The target is a GNAT family acetyltransferase from Porphyromonadaceae.

Target sequence: MSFIELYPIPWGQEPPVHLRQIYEDAFPPEERRPWAQLFGLERCEHVAQLILSDGETVGFVVGWELPSSHYFEYLVIDPQRRGQGLGTKVLQRLGQLYDDEYPIVLEAEPAGYSPMAERRLGFYARFGLTVQPFAYRQPPYGEDLPWVDLHLLANRSLQEEDFLRIQQEIHSQVYRIPSPKQSPSDK

Starting minibinder: MTLEQVMRLVESIRKEFPDALLLLWLFRDDEGNEMVKAVIRHEGEVHQRFYRLEDGEFKVVEKR

The predicted pose of the binder on its target:
């Protein structure tokens, strides 16, 4: 019944201002790109998309077309619209649109961080987005912020070589930071 | 480009591909032109189309 549409937000234009609070409430500062940076980048591989349900803005998704993957940095649904299956519909649409050789990937908190993190991982797994068995860290968005231990999720099983390539692309192109070298003796 | 220009492009695509699923990516080509890559799923098939912004309207172009 609900018709979902994704509209790219042209560079330099802001989405409806009420989405800022939703975004900042959903992500701690160390895990989020500053609001002003979501929509001002003229990068050929980066697009913020408004999510409309029957013509009404219900959230946004931020994606990157990287050389080895379709990377989704954020998927944000208005919490007052939860319980209507909107996040499910968006993920189903993305899966239908990206039926190609490149995986869909995203970052997510490990289950031990909170009950919400555990529920979110279960949600992604239902769409074939599963935790890849390699240590992943999110680079800081700001000079005074830490690296964050997260999972990398993908809609297929990655070989280690593919994981390392995708990690390097995310770190260098999305965060503009070189990936740290992996220790060969770490367990 | 503007949101209004993007919305007109979407309307044009939906006339050609009724009920399609769309995802549009914005980029600039090597000459600095404002471009859209449209991923279109219609009747079980996925199409890719490229558009260049020319005089306030998007025109379909060859890939790139």
């Amino acid at each position: 019944m609900s018709f979902i549409e994704l509209y790219p937000i042209p560079w330099g234009q802001e989405p409806p201002v009420h989405l800022r609070q939703i975004y900042e409430d959903a992500f701690p500062p160390e895990e989020r790109r500053p609001w002003a940076q979501l929509f001002g980048l003229e990068r050929c591989e980066h697009v913020a998309q408004l999510i409309l349900s029957d013509g009404e803005t219900v959230g946004f998704v931020v994606g990157w077309e990287l050389p080895s993957s379709h990377y989704f940095e954020y998927l944000v649904i208005d919490p007052q619209r939860r319980g209507q299956g909107l996040g499910t519909k968006v993920l189903q649409r993305l899966g239908q649109l990206y039926d190609d050789e490149y995986p869909i990937v995203l970052e997510a908190e490990p289950a031990g961080y909170s009950p919400m993190a555990e529920r979110r991982l279960g949600f992604y797994a239902r769409f074939g987005l599963t935790v890849q068995p390699f240590a992943y860290r999110q680079p800081p968005y700001g000079e005074d912020l830490p690296w964050v231990d997260l999972h990398l999720l993908a809609n297929r099983s990655l070989q280690e070589e593919d994981f390392l390539r995708i990690q390097q692309e995310i770190h260098s192109q999305v965060y503009r930071i070189p990936s740290p070298k992996q220790s060969p003796s770490d367990k | 480009m503007t949101l209004e220009q993007v919305m007109r492009l979407v309307e044009s695509i939906r006339k050609e591909f009724p009920d399609a699923l769309l995802l549009l990516w914005l980029f600039r080509d090597d000459e600095g032109n404002e471009m859209v890559k449209a991923v279109i799923r219609h009747e079980g098939e996925v199409h890719q189309r490229f558009y260049r912004l020319e005089d306030g309207e998007f025109k379909v172009v060859e890939k790139r």

Every structure and outcome here comes from computation, with no affinity measured.

## Position 24

We begin with L to V at binder position 24, in the first strand. Predicted binding worsens. Leucine rests against target P8, and its backbone hydrogen-bonds to target Q49. Valine keeps the proline contact but loses that bond, perhaps because its shorter, branched side chain seats the strand differently. The starting design remains the incumbent, our best so far.

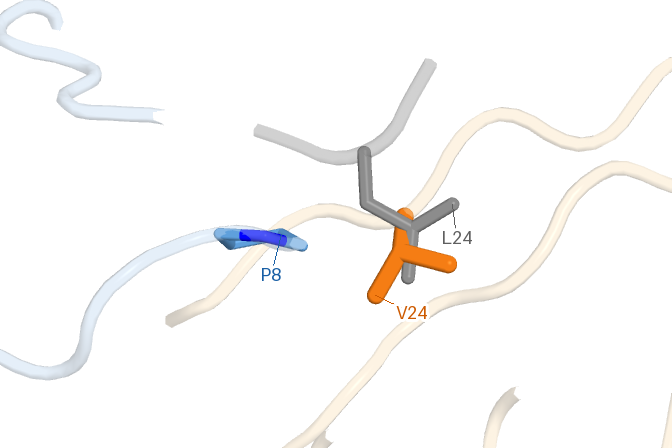
L to V at position 24 beside target P8, with the old side chain gray, the new one orange and target residues blue. Throughout, dashed lines are the polar contacts of just the one model drawn; some don't hold up in repeat predictions, and the text doesn't count them.

## Positions 21, 26 and 28

This candidate changes the same strand: L to K at 21, L to P at 26 and R to K at 28. Our computational screen predicts much weaker binding, with no reliable placement on the target.

Originally, binder L21 lies against target R93, Q96 and L97, binder L26 against P8 and W11, and binder R28 pairs with E42. Proline could disrupt the strand, and lysine could be repelled by R93, but we cannot separate the effects. The incumbent stays.

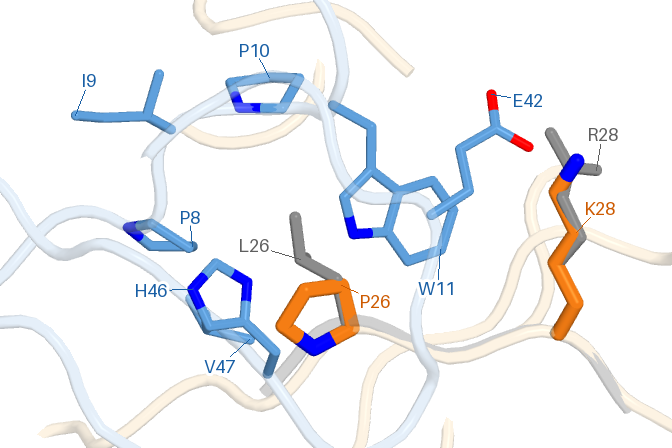
L to P at 26 and R to K at 28, overlaid on the earlier pose, near target P8, W11 and E42.

## Positions 24 and 26

Next come L to Y at 24 and L to V at 26. In this variant, the binder's predicted hold is far weaker, and its position on the target is uncertain. Both leucines cover target P8, so enlarging one and shortening the other may spoil a shared fit. We keep neither substitution.

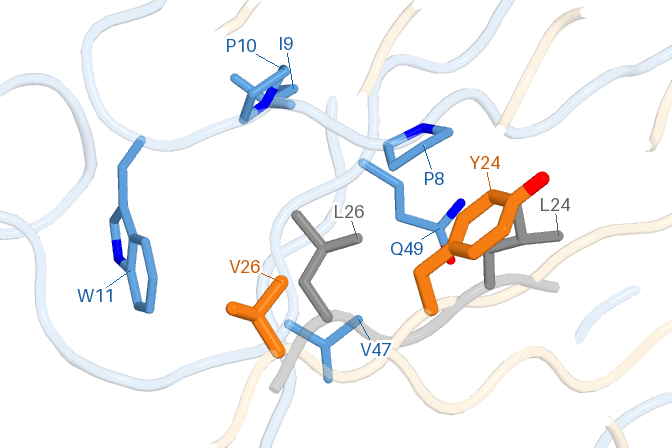
L to Y at 24 and L to V at 26, near target P8, W11 and Q49.

## Positions 26 and 54

Now we pair L to Y at 26 with E to V at 54, in the third strand. Modelled binding worsens, so the incumbent stands.

Tyrosine hydrogen-bonds to the backbone of target P8 and reaches I9 and P10, but gives up W11. The binder's backbone bond to Q49 also disappears. Position 54 makes no lasting contact in either form, so tyrosine is the likelier cause, though it is not tested alone.

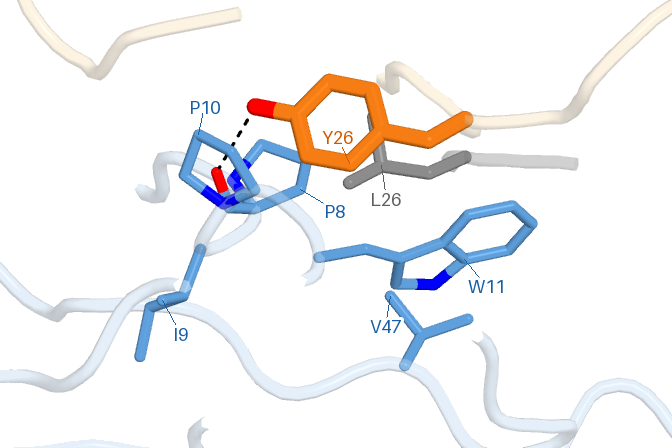
L to Y at 26, near target P8, I9, P10 and W11.

## Position 25

Take W to I at position 25, in the first strand. The screen predicts stronger binding, and this candidate becomes the incumbent.

Tryptophan touches target V47, G63, W64, E65 and Y98, and hydrogen-bonds to Y98. Isoleucine has no steady contact at all. The backbone bond to Q49 goes too, while binder R41 gains a hydrogen bond to the backbone of target D99. These contacts hardly explain the gain. Possibly the bulky ring crowds the interface, or isoleucine better suits the strand.

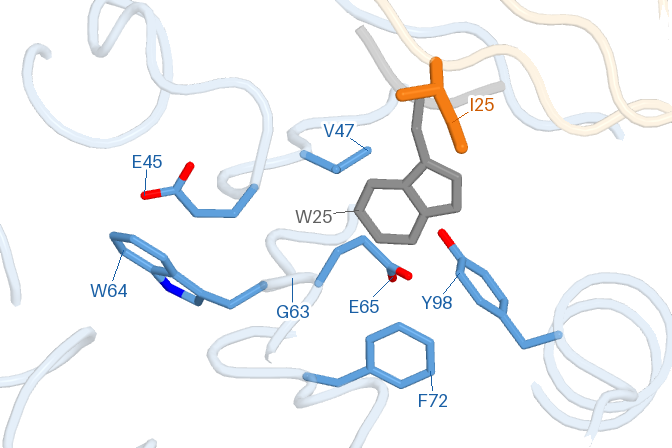
W to I at 25, near target V47, W64, E65 and Y98.

## Position 21

With L to N at position 21, the binder's computed hold is weaker. Leucine lies along R93 and Q96 of a target helix, and asparagine trades that packing for a hydrogen bond to R93. Binder R14 also comes close to the like-charged R93. The new bond apparently cannot make up for these changes, and leucine stays.

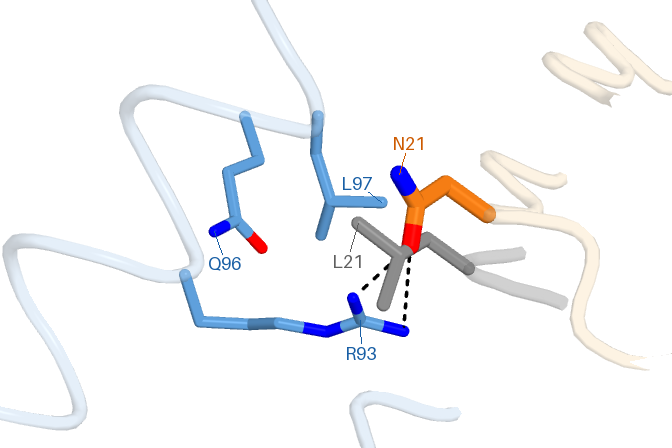
L to N at 21, near target R93, Q96 and L97.

## Position 23

Further along the strand, we try L to F at 23. Predicted binding worsens sharply. Leucine touches target Y98, while phenylalanine reaches V47 and L97 as well, and binder R41 stops packing against D99. The ring may be too bulky to let its neighbors settle, so we keep the incumbent.

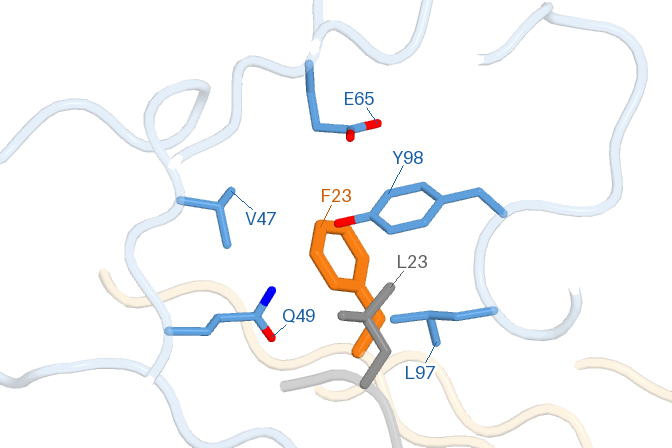
L to F at 23, near target V47, L97 and Y98.

## Position 10

Moving to the binder's helix, we make V to M at 10. Our screen predicts essentially unchanged binding. Both side chains rest on target Y7, and the extra length finds no new partner. Valine stays.

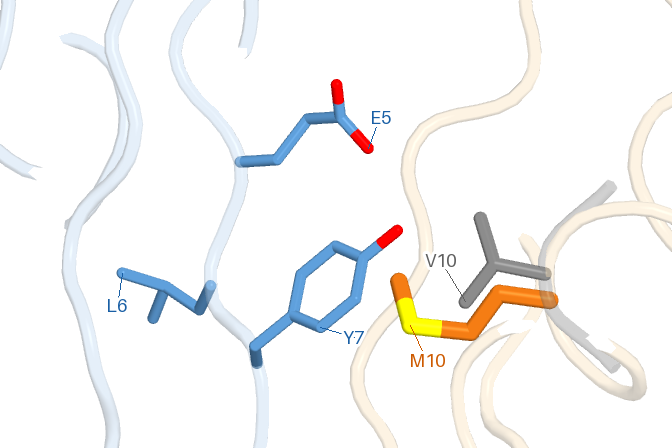
V to M at 10, near target E5, L6 and Y7.

## Positions 14 and 23

This candidate combines R to F at 14, in the helix, with L to V at 23. Its predicted hold is far weaker, and no dependable bound arrangement emerges. Phenylalanine cannot reproduce arginine's salt bridge to target E5, and valine may fall short of target Y98. Either could matter, and neither is kept.

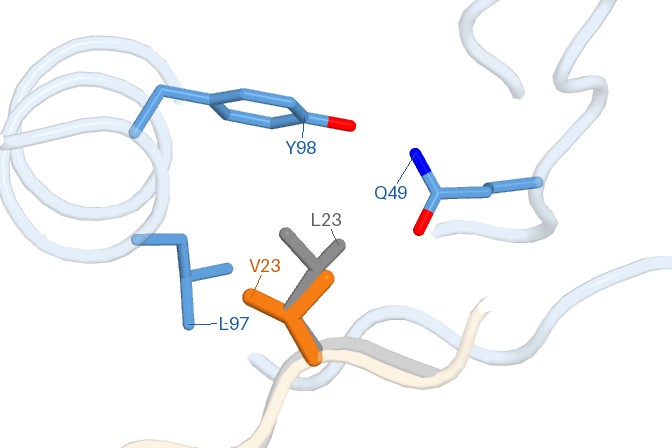
L to V at 23, overlaid on the earlier pose, near target Q49, L97 and Y98.

## Positions 1, 14 and 26

Here we make M to R at 1, R to Q at 14 and L to F at 26. Computed binding worsens greatly, again without a trustworthy placement.

In the incumbent, binder M1 and L26 meet the target's stretch from P8 to Q13. The substitutions bring charge and a rigid ring to that region, while removing the charge that pairs with target E5. We cannot single out a cause, and the incumbent stays.

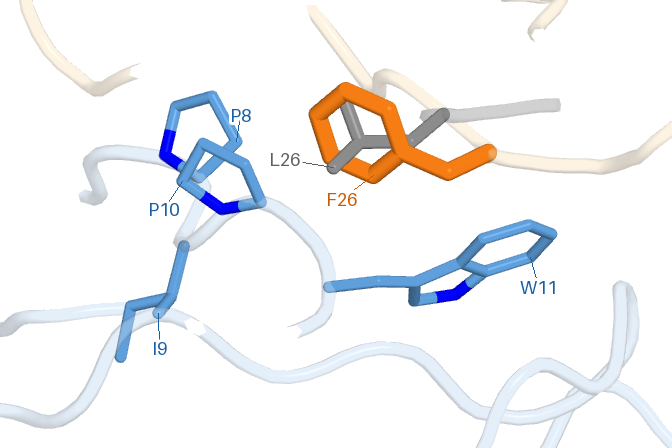
L to F at 26, near target P8, I9, P10 and W11.

## Position 28

Consider R to M at 28, in the first strand. The screen predicts stronger binding, giving us a new incumbent.

Methionine gives up arginine's salt bridge to target E42, keeps W11 and adds contact with R43. Binder L24 also recovers its backbone bond to Q49. An uncharged, flexible chain plausibly sits more comfortably between a tryptophan and an arginine.

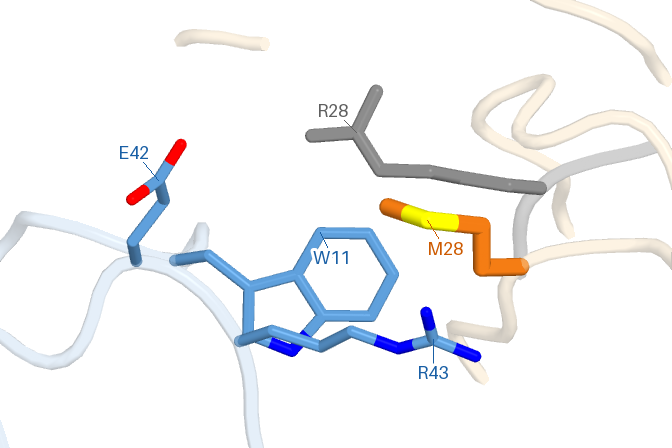
R to M at 28, near target W11, E42 and R43.

## Positions 6, 49 and 54

We now combine V to F at 6, in the helix, with R to H at 49 and E to V at 54, in the third strand. The binder's modelled hold is stronger, and all three carry forward.

Valine at 6 touches only target P8, whereas phenylalanine spans Y7, P8 and P10. Aromatic rings often pack well against proline. The other two positions stay out of steady contact, which points toward phenylalanine without isolating it.

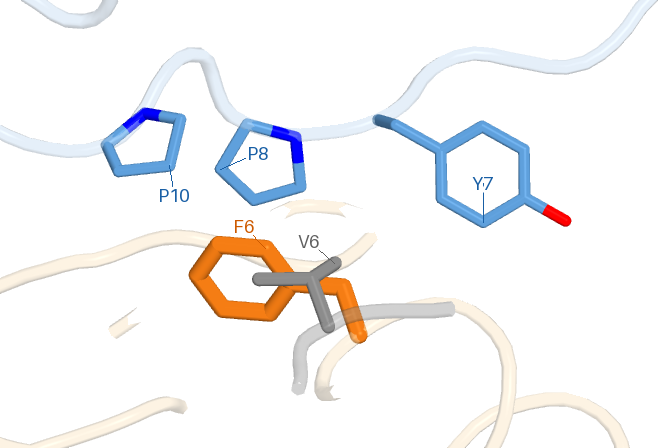
V to F at 6, near target Y7, P8 and P10.

## Position 10 again

With V to G at 10, predicted binding holds about level. Glycine loses the contact with target Y7, but binder L24 now touches that ring and may compensate. Since methionine also changes little, this position seems tolerant. We retain valine.

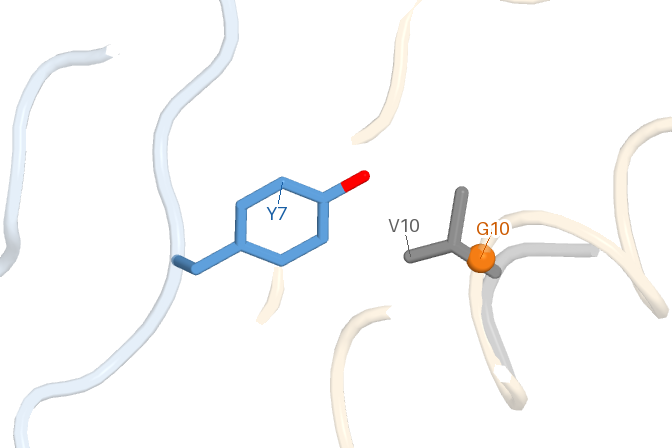
V to G at 10, beside target Y7.

## Positions 26 and 37

Next we pair L to M at 26 with K to R at 37, in the second strand. Our screen predicts stronger binding, and the pair joins the incumbent.

Leucine at this stage touches target P10 and W11, and methionine extends that coverage to P8 and I9. Lysine has no steady partner, while arginine forms a salt bridge with target E65. Flexible packing and charge pairing could both help, but their shares are unknown.

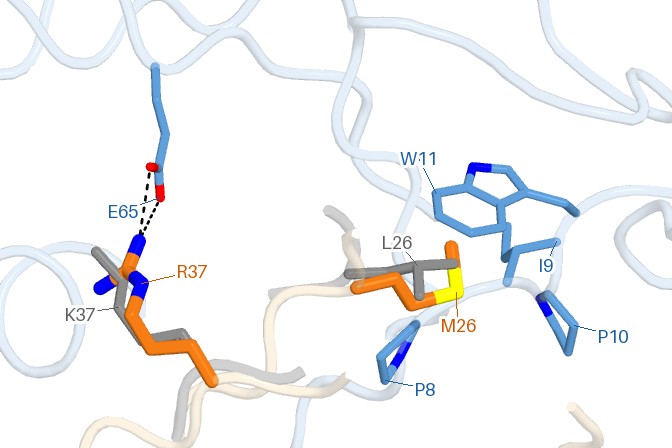
L to M at 26 and K to R at 37, with target P8 through W11 and E65.

## Position 22

In the variant with L to E at 22, the binder's predicted hold is far weaker. Leucine only grazes target L6 and L97. Glutamate presses against L97, placing a charge by a nonpolar side chain, while binder L3, R14 and L21 lose contacts. The charge may unsettle the interface or the binder's own fold. Leucine stays.

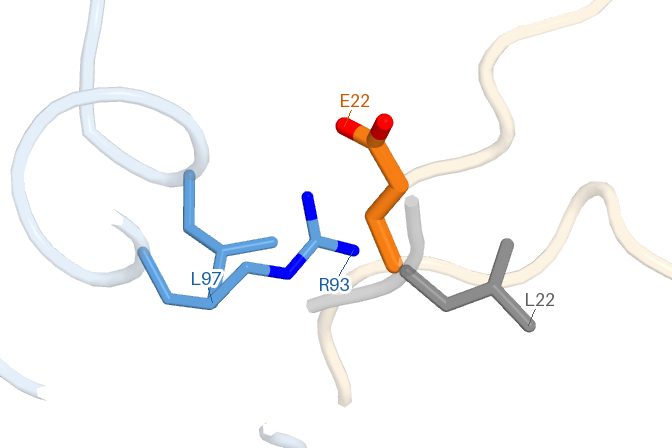
L to E at 22, near target R93 and L97.

## Position 21 again

With L to A at 21, modelled binding worsens markedly. Alanine scarcely reaches target R93 and Q96, and farther away binder L3 and F6 lose contact with target Y7. Together with the asparagine result, this suggests that leucine's nonpolar bulk helps seat the whole binder. We keep it.

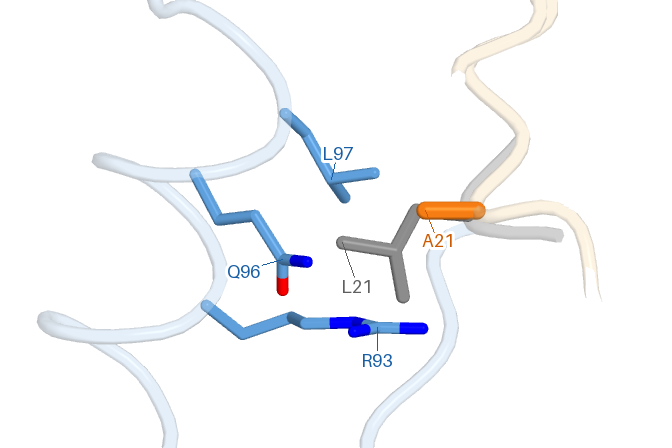
L to A at 21, near target R93, Q96 and L97.

## What this target wants

The best design overall carries F6, I25, M26, M28, R37, H49 and V54. It has a confidently modelled interface and is predicted to bind far better than the start.

Final sequence: MTLEQFMRLVESIRKEFPDALLLLIMFMDDEGNEMVRAVIRHEGEVHQHFYRLVDGEFKVVEKR

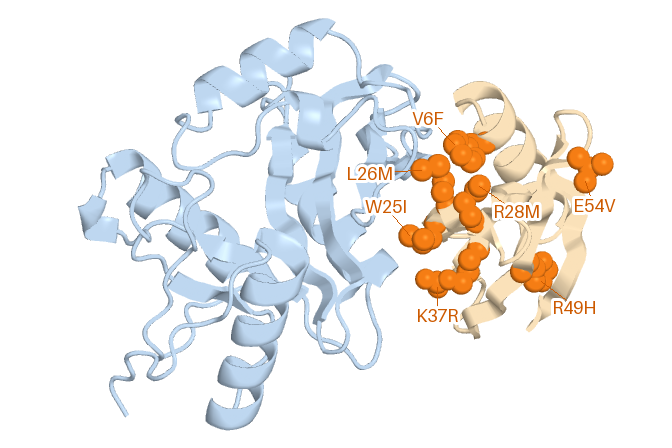
The final complex, with the target pale blue, the binder pale orange and side chains changed from the start as orange spheres.

The predictions favor nonpolar coverage of the target from Y7 to W11, supplied by binder M1, L3, F6, M7, L24, M26 and M28. Methionine is preferred to arginine at 28, while F6 and M26 have support only in combinations. Position 10 tolerates different sizes.

Near the target's helix from R93 to Y98, they favor leucine at binder positions 21, 22 and 23. Binder arginines supply polar contacts: R14 with target E5, R37 with E65, and R41 with the backbone around Q96 to D99, though none is tested alone.

The predictions argue against small or polar residues at 21, glutamate at 22, valine at 24, and large rings at 23 and 25, even when those rings touch more of the target.